How do you get one small protein to hold both an exposed strand edge, which offers backbone hydrogen bonds, and a greasy patch with charged residues around its rim? That is the problem posed by our target, a dehydratase from Pseudomonadota, and we come to it with an 87-residue minibinder.

Here is the target, possibly one domain of the enzyme: MRFTIPPDHPCLPGHFPGHPVVPGVVVLEQVMTAIASADAVPAPWRLPQVKFLAPLLPGQEAEVRIEGAAPRWRFEVRHADAVLARGEIRSAAA

And here is the starting binder: QRFPWIEEEYARALERRRRVEIDGVEARSPLELLLRMLRVLPPPLPGSYVTAEVTPRDGGRRYEARGNVYRDGEDEPLMSATVRSRR

This is the structural model for those sequences.
């Protein structure tokens, strides 16, 4: 799954004056939406560790790569050949 | 590499509060609640990570989302947030 946040997107004001970046929560929203559209994700669920390695800038295309299935997924968010974020999602067994 | 302006914004967020709790949040799903909780945390920096959990409460009638921001190599979180859905 791929996404790009345009420079006029409502998530950008306040993040940060003079240095627009896509908030990490917006990036995670894309990941969770991709998983939820492919699979049922029952609560409780958790993110044991999500690392943010580099910022995503407006206009940069990001790719979400997801491996696994319930109850455990791994993901990376990439722009070009750089990893911007990575982590794991765990859910309750279905 | 380093992004000094992000570190300044992060430091400003930490000066306000280390722990945040919010009740009565309208959320239509456990995912929506998680995302609202994540908006309370400061934007994470390179060299830091986030943990999060969504748990059913009150017999499954509502949800609680909890999150922490850690700096790599530190045992205690820099910030914590808890958000609970409306009944």
């Amino acid at each position: 799954m791929r996404f790009t946040i345009p420079p006029d997107h409502p998530c950008l004001p306040g993040h940060f004056p003079g240095h627009p970046v896509v908030p990490g929560v917006v990036v995670l929203e894309q990941v969770m939406t991709a998983i939820a559209s492919a699979d049922a994700v029952p609560a409780p669920w958790r993110l044991p560790q999500v690392k943010f390695l580099a910022p995503l800038l407006p206009g940069q295309e990001a790719e979400v790569r997801i491996e696994g299935a319930a109850p455990r997924w791994r993901f990376e968010v990439r722009h070009a050949d750089a990893v911007l974020a990575r982590g794991e999602i765990r859910s309750a067994a279905a | 590499q380093r992004f000094p302006w992000i570190e300044e914004e992060y430091a400003r967020a930490l000066e306000r509060r280390r722990r945040v709790e919010i009740d009565g949040v309208e959320a239509r799903s456990p995912l929506e609640l998680l995302l609202r909780m994540l908006r309370v945390l400061p934007p994470p920096l390179p060299g830091s990570y986030v943990t999060a959990e969504v748990t059913p409460r009150d017999g499954g009638r509502r949800y609680e989302a909890r999150g922490n921001v850690y700096r790599d190599g530190e045992d205690e979180p820099l910030m914590s947030a808890t958000v609970r859905s409306r009944r």

Every structure and outcome you will meet is computed, so the verdicts reflect predicted interfaces and no measured affinity.

At the outset, the binder's second strand pairs with target Trp45, Leu47 and Val50. Its second helix lies against target Val25, Leu28, Glu29 and Met32, while its first helix meets the target loop around Phe16. In each round, a script makes several mutations in the best binder so far, which I will call the template.

Consider first L45R/Y49F. Relative to the template, predicted affinity is lowered. Binder Arg45 only grazes target Phe52, as the leucine did, and binder Phe49 keeps the tyrosine's contacts with target Gln49 and Lys51. Farther off, binder Trp5 loses its hydrogen bond to target His19, but the mutated sites themselves explain little.

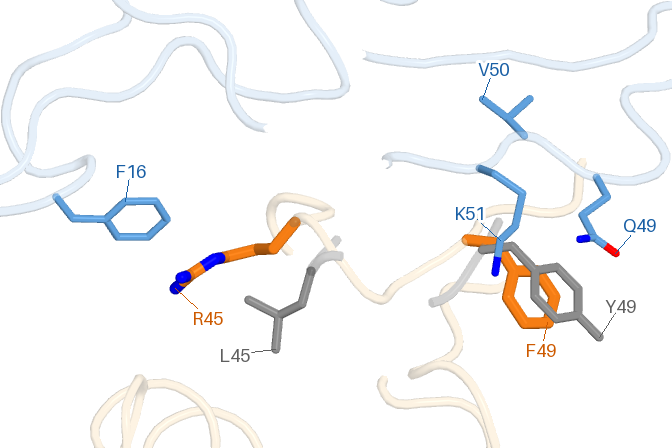
Y49F and L45R near target Phe16, Gln49 and Lys51, with old side chains in gray, new ones in orange and target residues in blue. Only one of the repeated predictions is pictured each time, with dashes for its possible hydrogen bonds; the text counts only contacts that most of the models share.

The L35N/A52Q/E53W variant is predicted to bind less avidly than the template. Both strand positions keep their partners, but binder Asn35 gives up the leucine's contact with target Glu29, and binder Leu38 leaves target Leu28. A short polar side chain may seat this helix poorly.

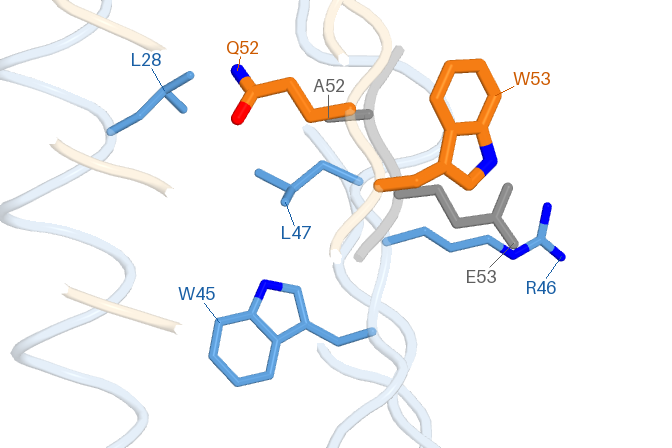
A52Q and E53W beside target Trp45, Arg46 and Leu47.

Next comes F3I/E9K/L31Q/Y49D. The predicted verdict: an impaired binder. Binder Gln31 reaches target Trp45 as well as Met32, and binder Asp49 forms a salt bridge with target Lys51 while letting go of Gln49. Contacts with target Leu28 and Ala43 are lost too. So a new salt bridge does not guarantee a better design.

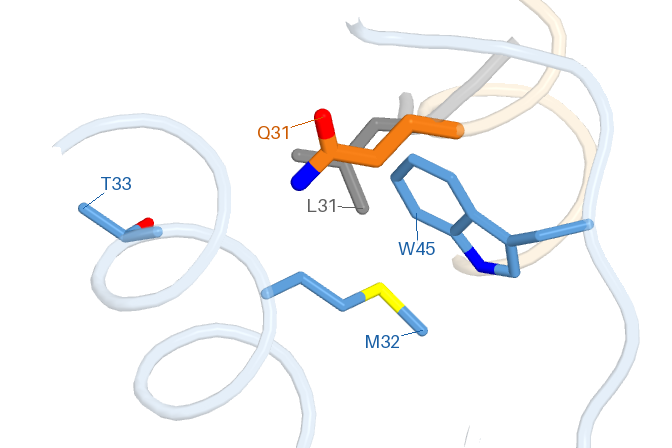
L31Q among target Met32, Thr33 and Trp45.

Consider L45F/P46A/M79D. Predicted affinity is neither raised nor lowered, and the template stays. Binder position 46 trades side-chain contact with target Leu53 for a backbone hydrogen bond to target Phe52, perhaps an even exchange. Binder position 45 still only brushes the target, and position 79 stays out of the interface.

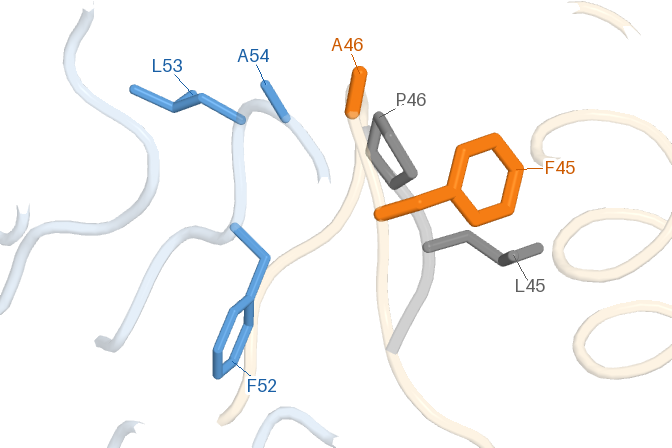
P46A and L45F beside target Phe52, Leu53 and Ala54.

The L31R/Y49R variant is expected to bind more avidly, and it becomes the template. Binder Arg31 still rests on target Met32 and adds a hydrogen bond to target Thr33; arginine can do both, with its hydrocarbon stem and polar tip. Binder Arg49 keeps target Gln49 but leaves Lys51, which now lies against its salt-bridge partner, binder Asp72. Either mutation could be responsible.

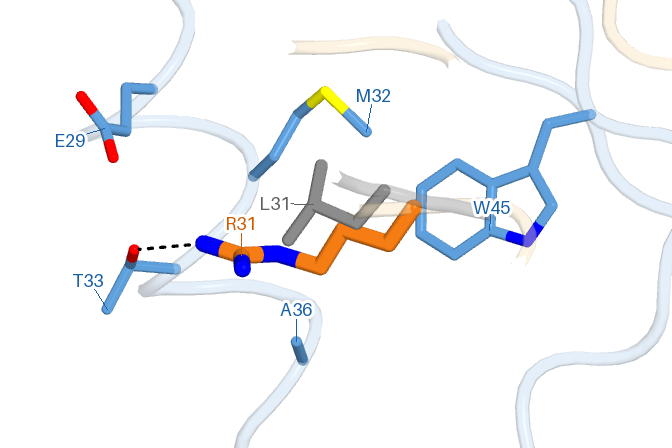
L31R among target Glu29, Met32, Thr33 and Trp45.

For L35Y/L38Y/P44E/R49Y, the computed verdict is an impaired binder. Binder Glu44 hydrogen-bonds to the backbone of target Gly24 but loses the proline's contact with target Phe52. On the binder's helix, Tyr35 drops target Met32 while Tyr38 picks up target Leu28. Placing a charge where proline met an aromatic ring may be costly, though Arg49 is also gone from the binder.

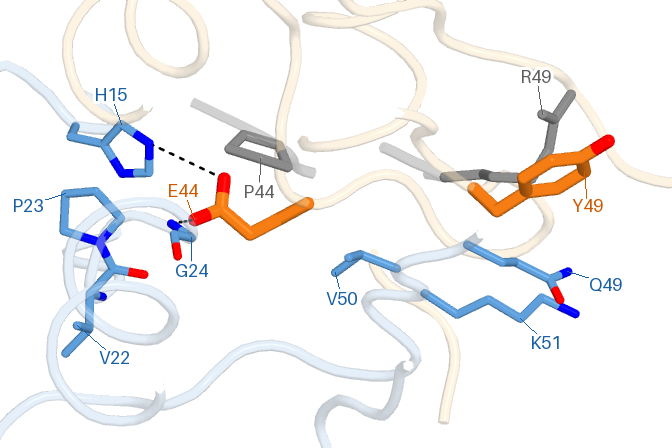
P44E and R49Y with target Pro23, Gly24, Gln49 and Lys51.

Now consider F3E/R31L. Modelled affinity is essentially unchanged, so we keep the template. Binder Glu3 abandons target Pro55, and binder Leu31 holds target Met32 without the bond to Thr33. Both lost contacts look dispensable. That hints that Y49R mattered more in the earlier gain, although no round tests it alone.

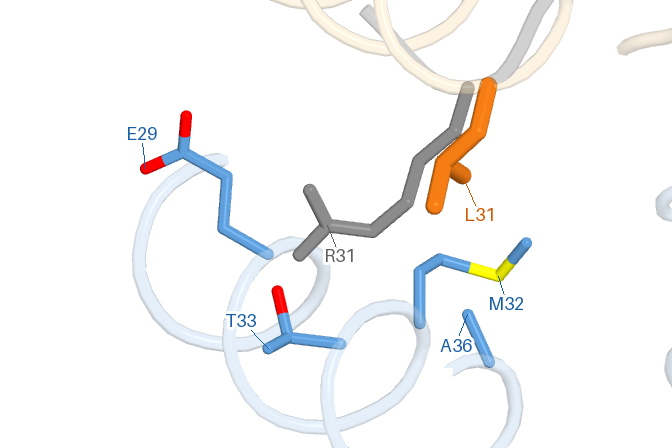
R31L beside target Glu29, Met32 and Thr33.

The W5E/E9M/R39K/R49H variant is predicted to bind less avidly than the template. Binder Trp5 touched target Phe16, His19 and Val21; glutamate keeps only His19, and without the hydrogen bond. Binder Lys39 meets target Val25 in place of the arginine's salt bridge to Glu29. Losing the broad indole ring is a plausible cost, one of several here.

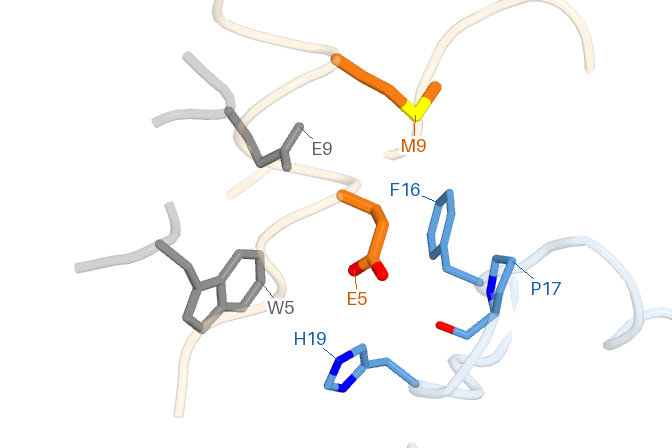
W5E and E9M near target Phe16, Pro17 and His19, with the old binder laid onto the new pose.

On to L34R/L45E. The predicted verdict: a severely impaired binder. In the template, binder Leu34 sits on target Met32 and binder Leu45 on target Phe16. The variant cannot be placed reliably, so we have no new contacts to read. My inference is that one or both of these nonpolar surfaces tolerate a charge badly.

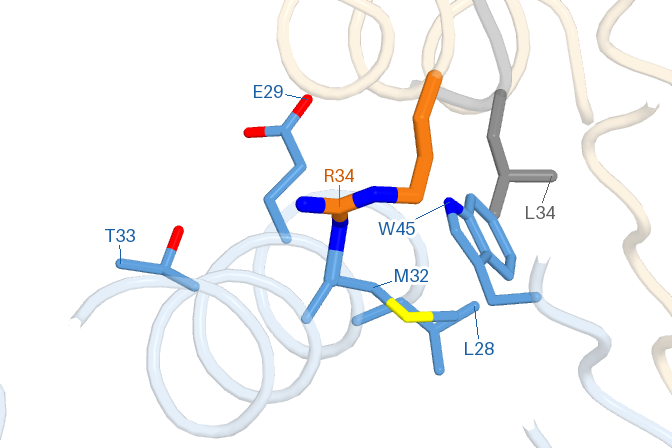
L34R with target Leu28, Met32 and Trp45.

Take P46E/S48V/V50E. Predicted affinity falls sharply. Binder Val48 loses the backbone hydrogen bond that serine made to target Phe52. Binder Glu50 stays paired with target Val50 but brings a carboxylate toward the Phe52 ring, and binder position 46 shifts from target Ala54 and Pro55 to Leu53. Frayed pairing and a poorly solvated charge could both contribute.

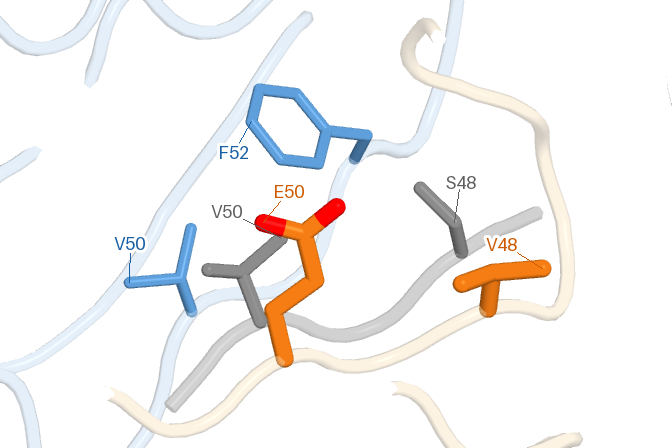
V50E and S48V opposite target Val50 and Phe52.

The F3E/A13L/P30A/V69F variant is expected to bind more avidly, and all four mutations are carried forward. Direct contacts hardly explain this. Binder Glu3, Leu13 and Phe69 have no lasting contact with the target, and binder Ala30 merely skims target Trp45, where proline touched Ala43. Binder Pro43 and Pro44 do gain target Phe16 and Pro23, respectively, so the binder may be settling differently.

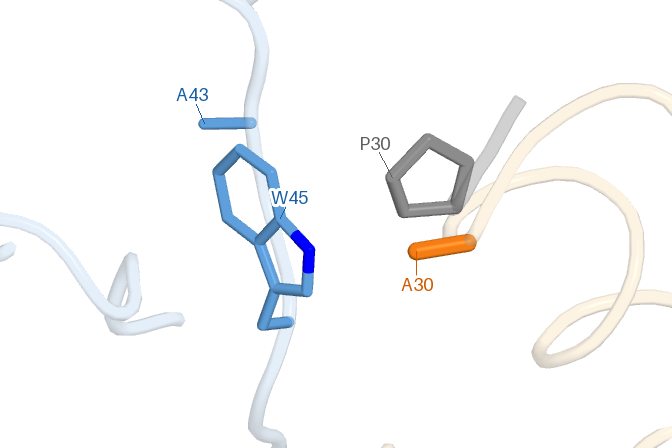
P30A near target Ala43 and Trp45.

Next is I6Q/V54A/T55V. The computed verdict: an improved binder, and our new template. Binder Ala54 keeps the backbone hydrogen bond to target Trp45 while shedding the valine's side-chain contact. Binder Gln6 and Val55 just graze target Pro55 and Pro44, and binder Leu35 gains target Val25. Perhaps the helix now fits more closely, but we cannot assign the credit.

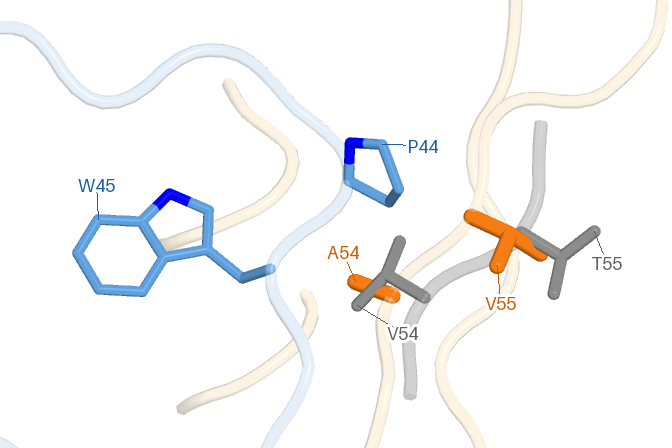
V54A and T55V beside target Pro44 and Trp45.

Consider E26P/L45P. Relative to the template, predicted affinity is lowered. Binder position 26 remains off the interface, and binder Pro45 still touches target Phe16. Salt bridges appear to target Glu29 and Arg46, yet the hydrogen bond to target His19 goes, along with contacts at Val25 and Pro23. Proline restricts the backbone, which may disturb the fit at a distance.

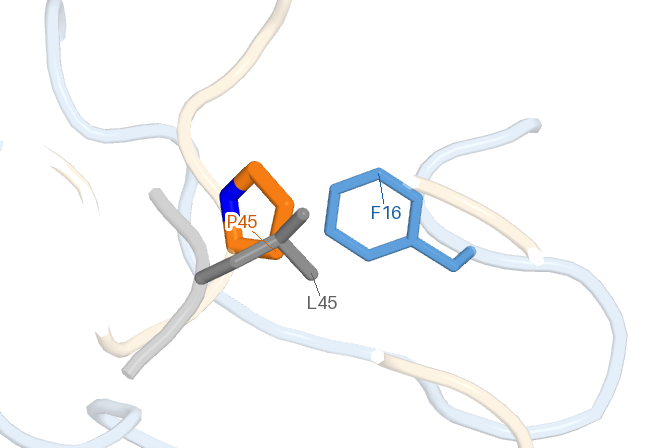
L45P against target Phe16.

The E9A/A54V/F69V variant is predicted to bind far less avidly. Locally, little accounts for so large a drop: binder Ala9 still touches target Phe16, and binder Val54 still pairs with target Trp45. But two mutations reverse changes we had adopted, the bond to target His19 disappears, and binder Leu35 and Leu38 lose target Val25 and Leu28, respectively.

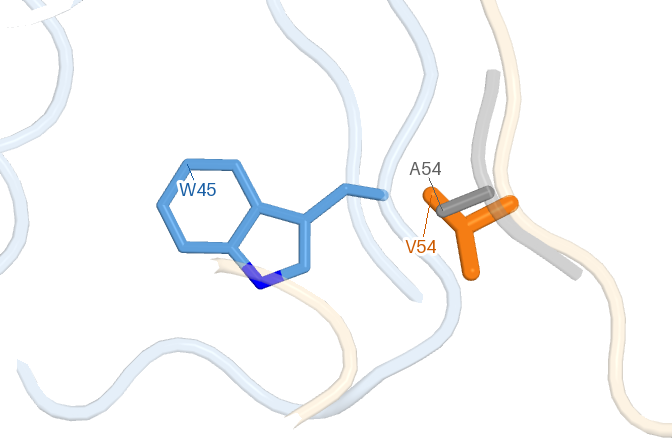
A54V beside target Trp45.

For R31T/P43V/A54Y, the modelled verdict is an impaired binder. Binder Thr31 hydrogen-bonds to target Trp45 but no longer reaches Met32 or Thr33. Binder position 43 moves from target His15 and Phe16 to Gly24 and Phe52. And binder Tyr54 leans on target Pro44 without the backbone bond to Trp45, suggesting that a large ring may pry this end of the strand away.

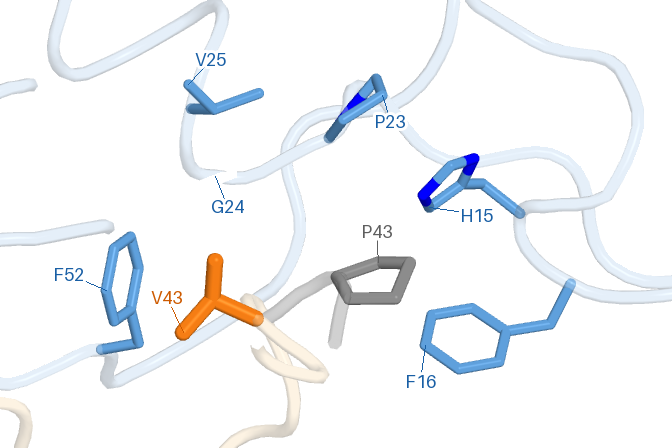
P43V among target His15, Phe16, Gly24 and Phe52.

Now take S48V/R49Y. Predicted affinity is greatly lowered. This time binder Val48 keeps its backbone bond to target Phe52, so broken pairing there cannot be the explanation. Binder Tyr49 spreads from target Gln49 onto Lys51, and binder Asp72 loses its salt bridge to that lysine. The ring may displace the aspartate, although the two coexisted in the starting design, and the valine remains a suspect.

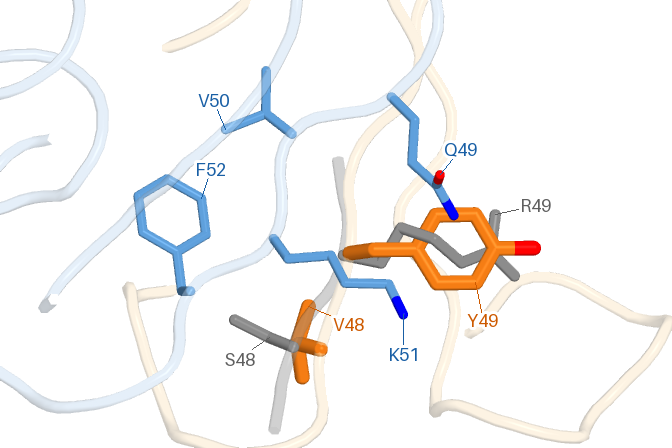
R49Y and S48V along target Gln49, Val50, Lys51 and Phe52.

The E9D/R31Y/R39H/E53K variant is expected to bind far less avidly than the template. The shorter binder Asp9 no longer reaches target Phe16, and binder Trp5 loses its bond to target His19. Binder Lys53 puts a positive charge beside target Arg46, which may repel it. Binder Tyr31 still engages target Met32 and Thr33, and binder His39 stays on target Val25.

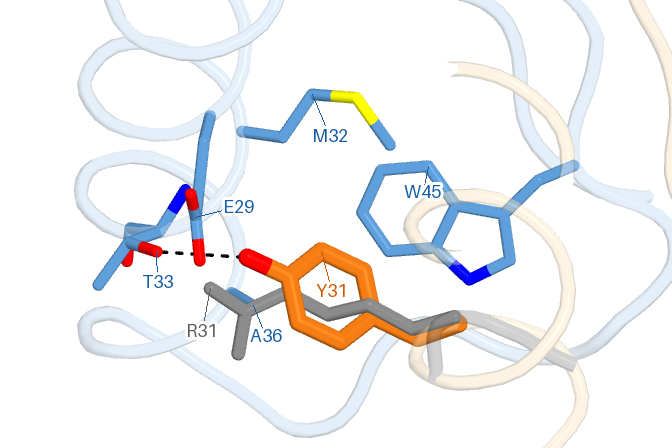
R31Y among target Met32, Thr33 and Trp45.

Then R31D/R39W/A52V. The predicted verdict: a severely impaired binder. Binder Asp31 loses target Met32 and Thr33 and scarcely reaches Trp45, while binder Trp39 remains on target Val25. Binder Val52 and Ala54 lose their backbone bonds to target Leu47 and Trp45. Glutamine at binder position 52 preserved that pairing earlier, so if valine is at fault, its branching is a likelier cause than its size.

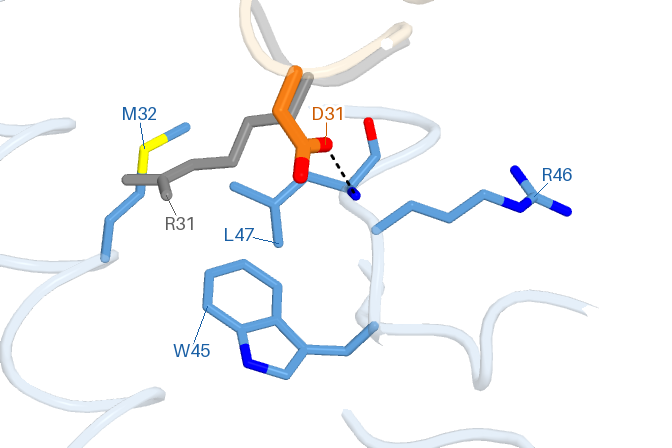
R31D near target Met32, Trp45 and Leu47, with the old binder laid onto the new pose.

The best design is therefore the template from round twelve. It carries F3E/I6Q/A13L/P30A/L31R/Y49R/V54A/T55V/V69F, has a confidently modelled interface, and is predicted to bind far better than the start.

Here is its sequence: QREPWQEEEYARLLERRRRVEIDGVEARSARELLLRMLRVLPPPLPGSRVTAEAVPRDGGRRYEARGNFYRDGEDEPLMSATVRSRR

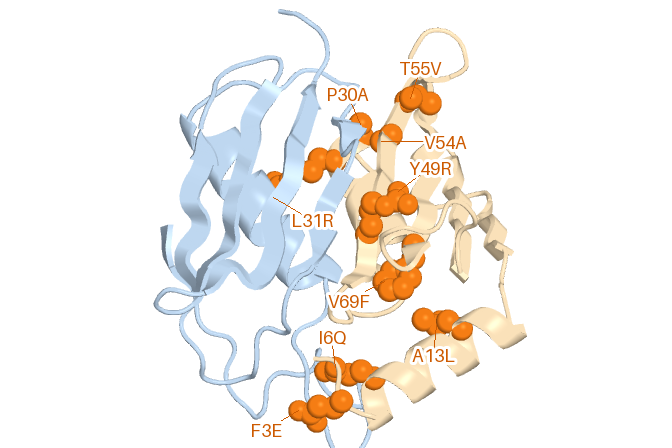
The whole final complex, with the target pale blue, the binder pale orange and side chains that differ from the start as orange spheres.

So what does this target want? Since mutations always came in groups, the answer for any one position is an inference. The predictions favor an unbroken binder strand from Gly47 to Ala54, paired with the target's edge from Phe52 back to Trp45. On that binder strand they favor serine at 48, valine at 50 and small alanines at 52 and 54. Binder Arg49 lies on target Gln49, and the binder's acidic Glu53 and Asp72 face target Arg46 and Lys51.

Against the target helix, they favor binder leucines at 34, 35 and 38, covering target Val25, Leu28 and Met32, with arginine or leucine at 31. Around target Phe16, His19 and Phe52, they favor the binder's aromatic Trp5, its long Glu9 and a nonpolar loop built on Pro43, Pro44 and Leu45.

They disfavor designs with charges at binder positions 34, 44, 45 or 50, valine at 48 or 52, or bulk at 54. And they suggest care with residues away from the interface, such as binder Phe69, which may help determine how all the others sit.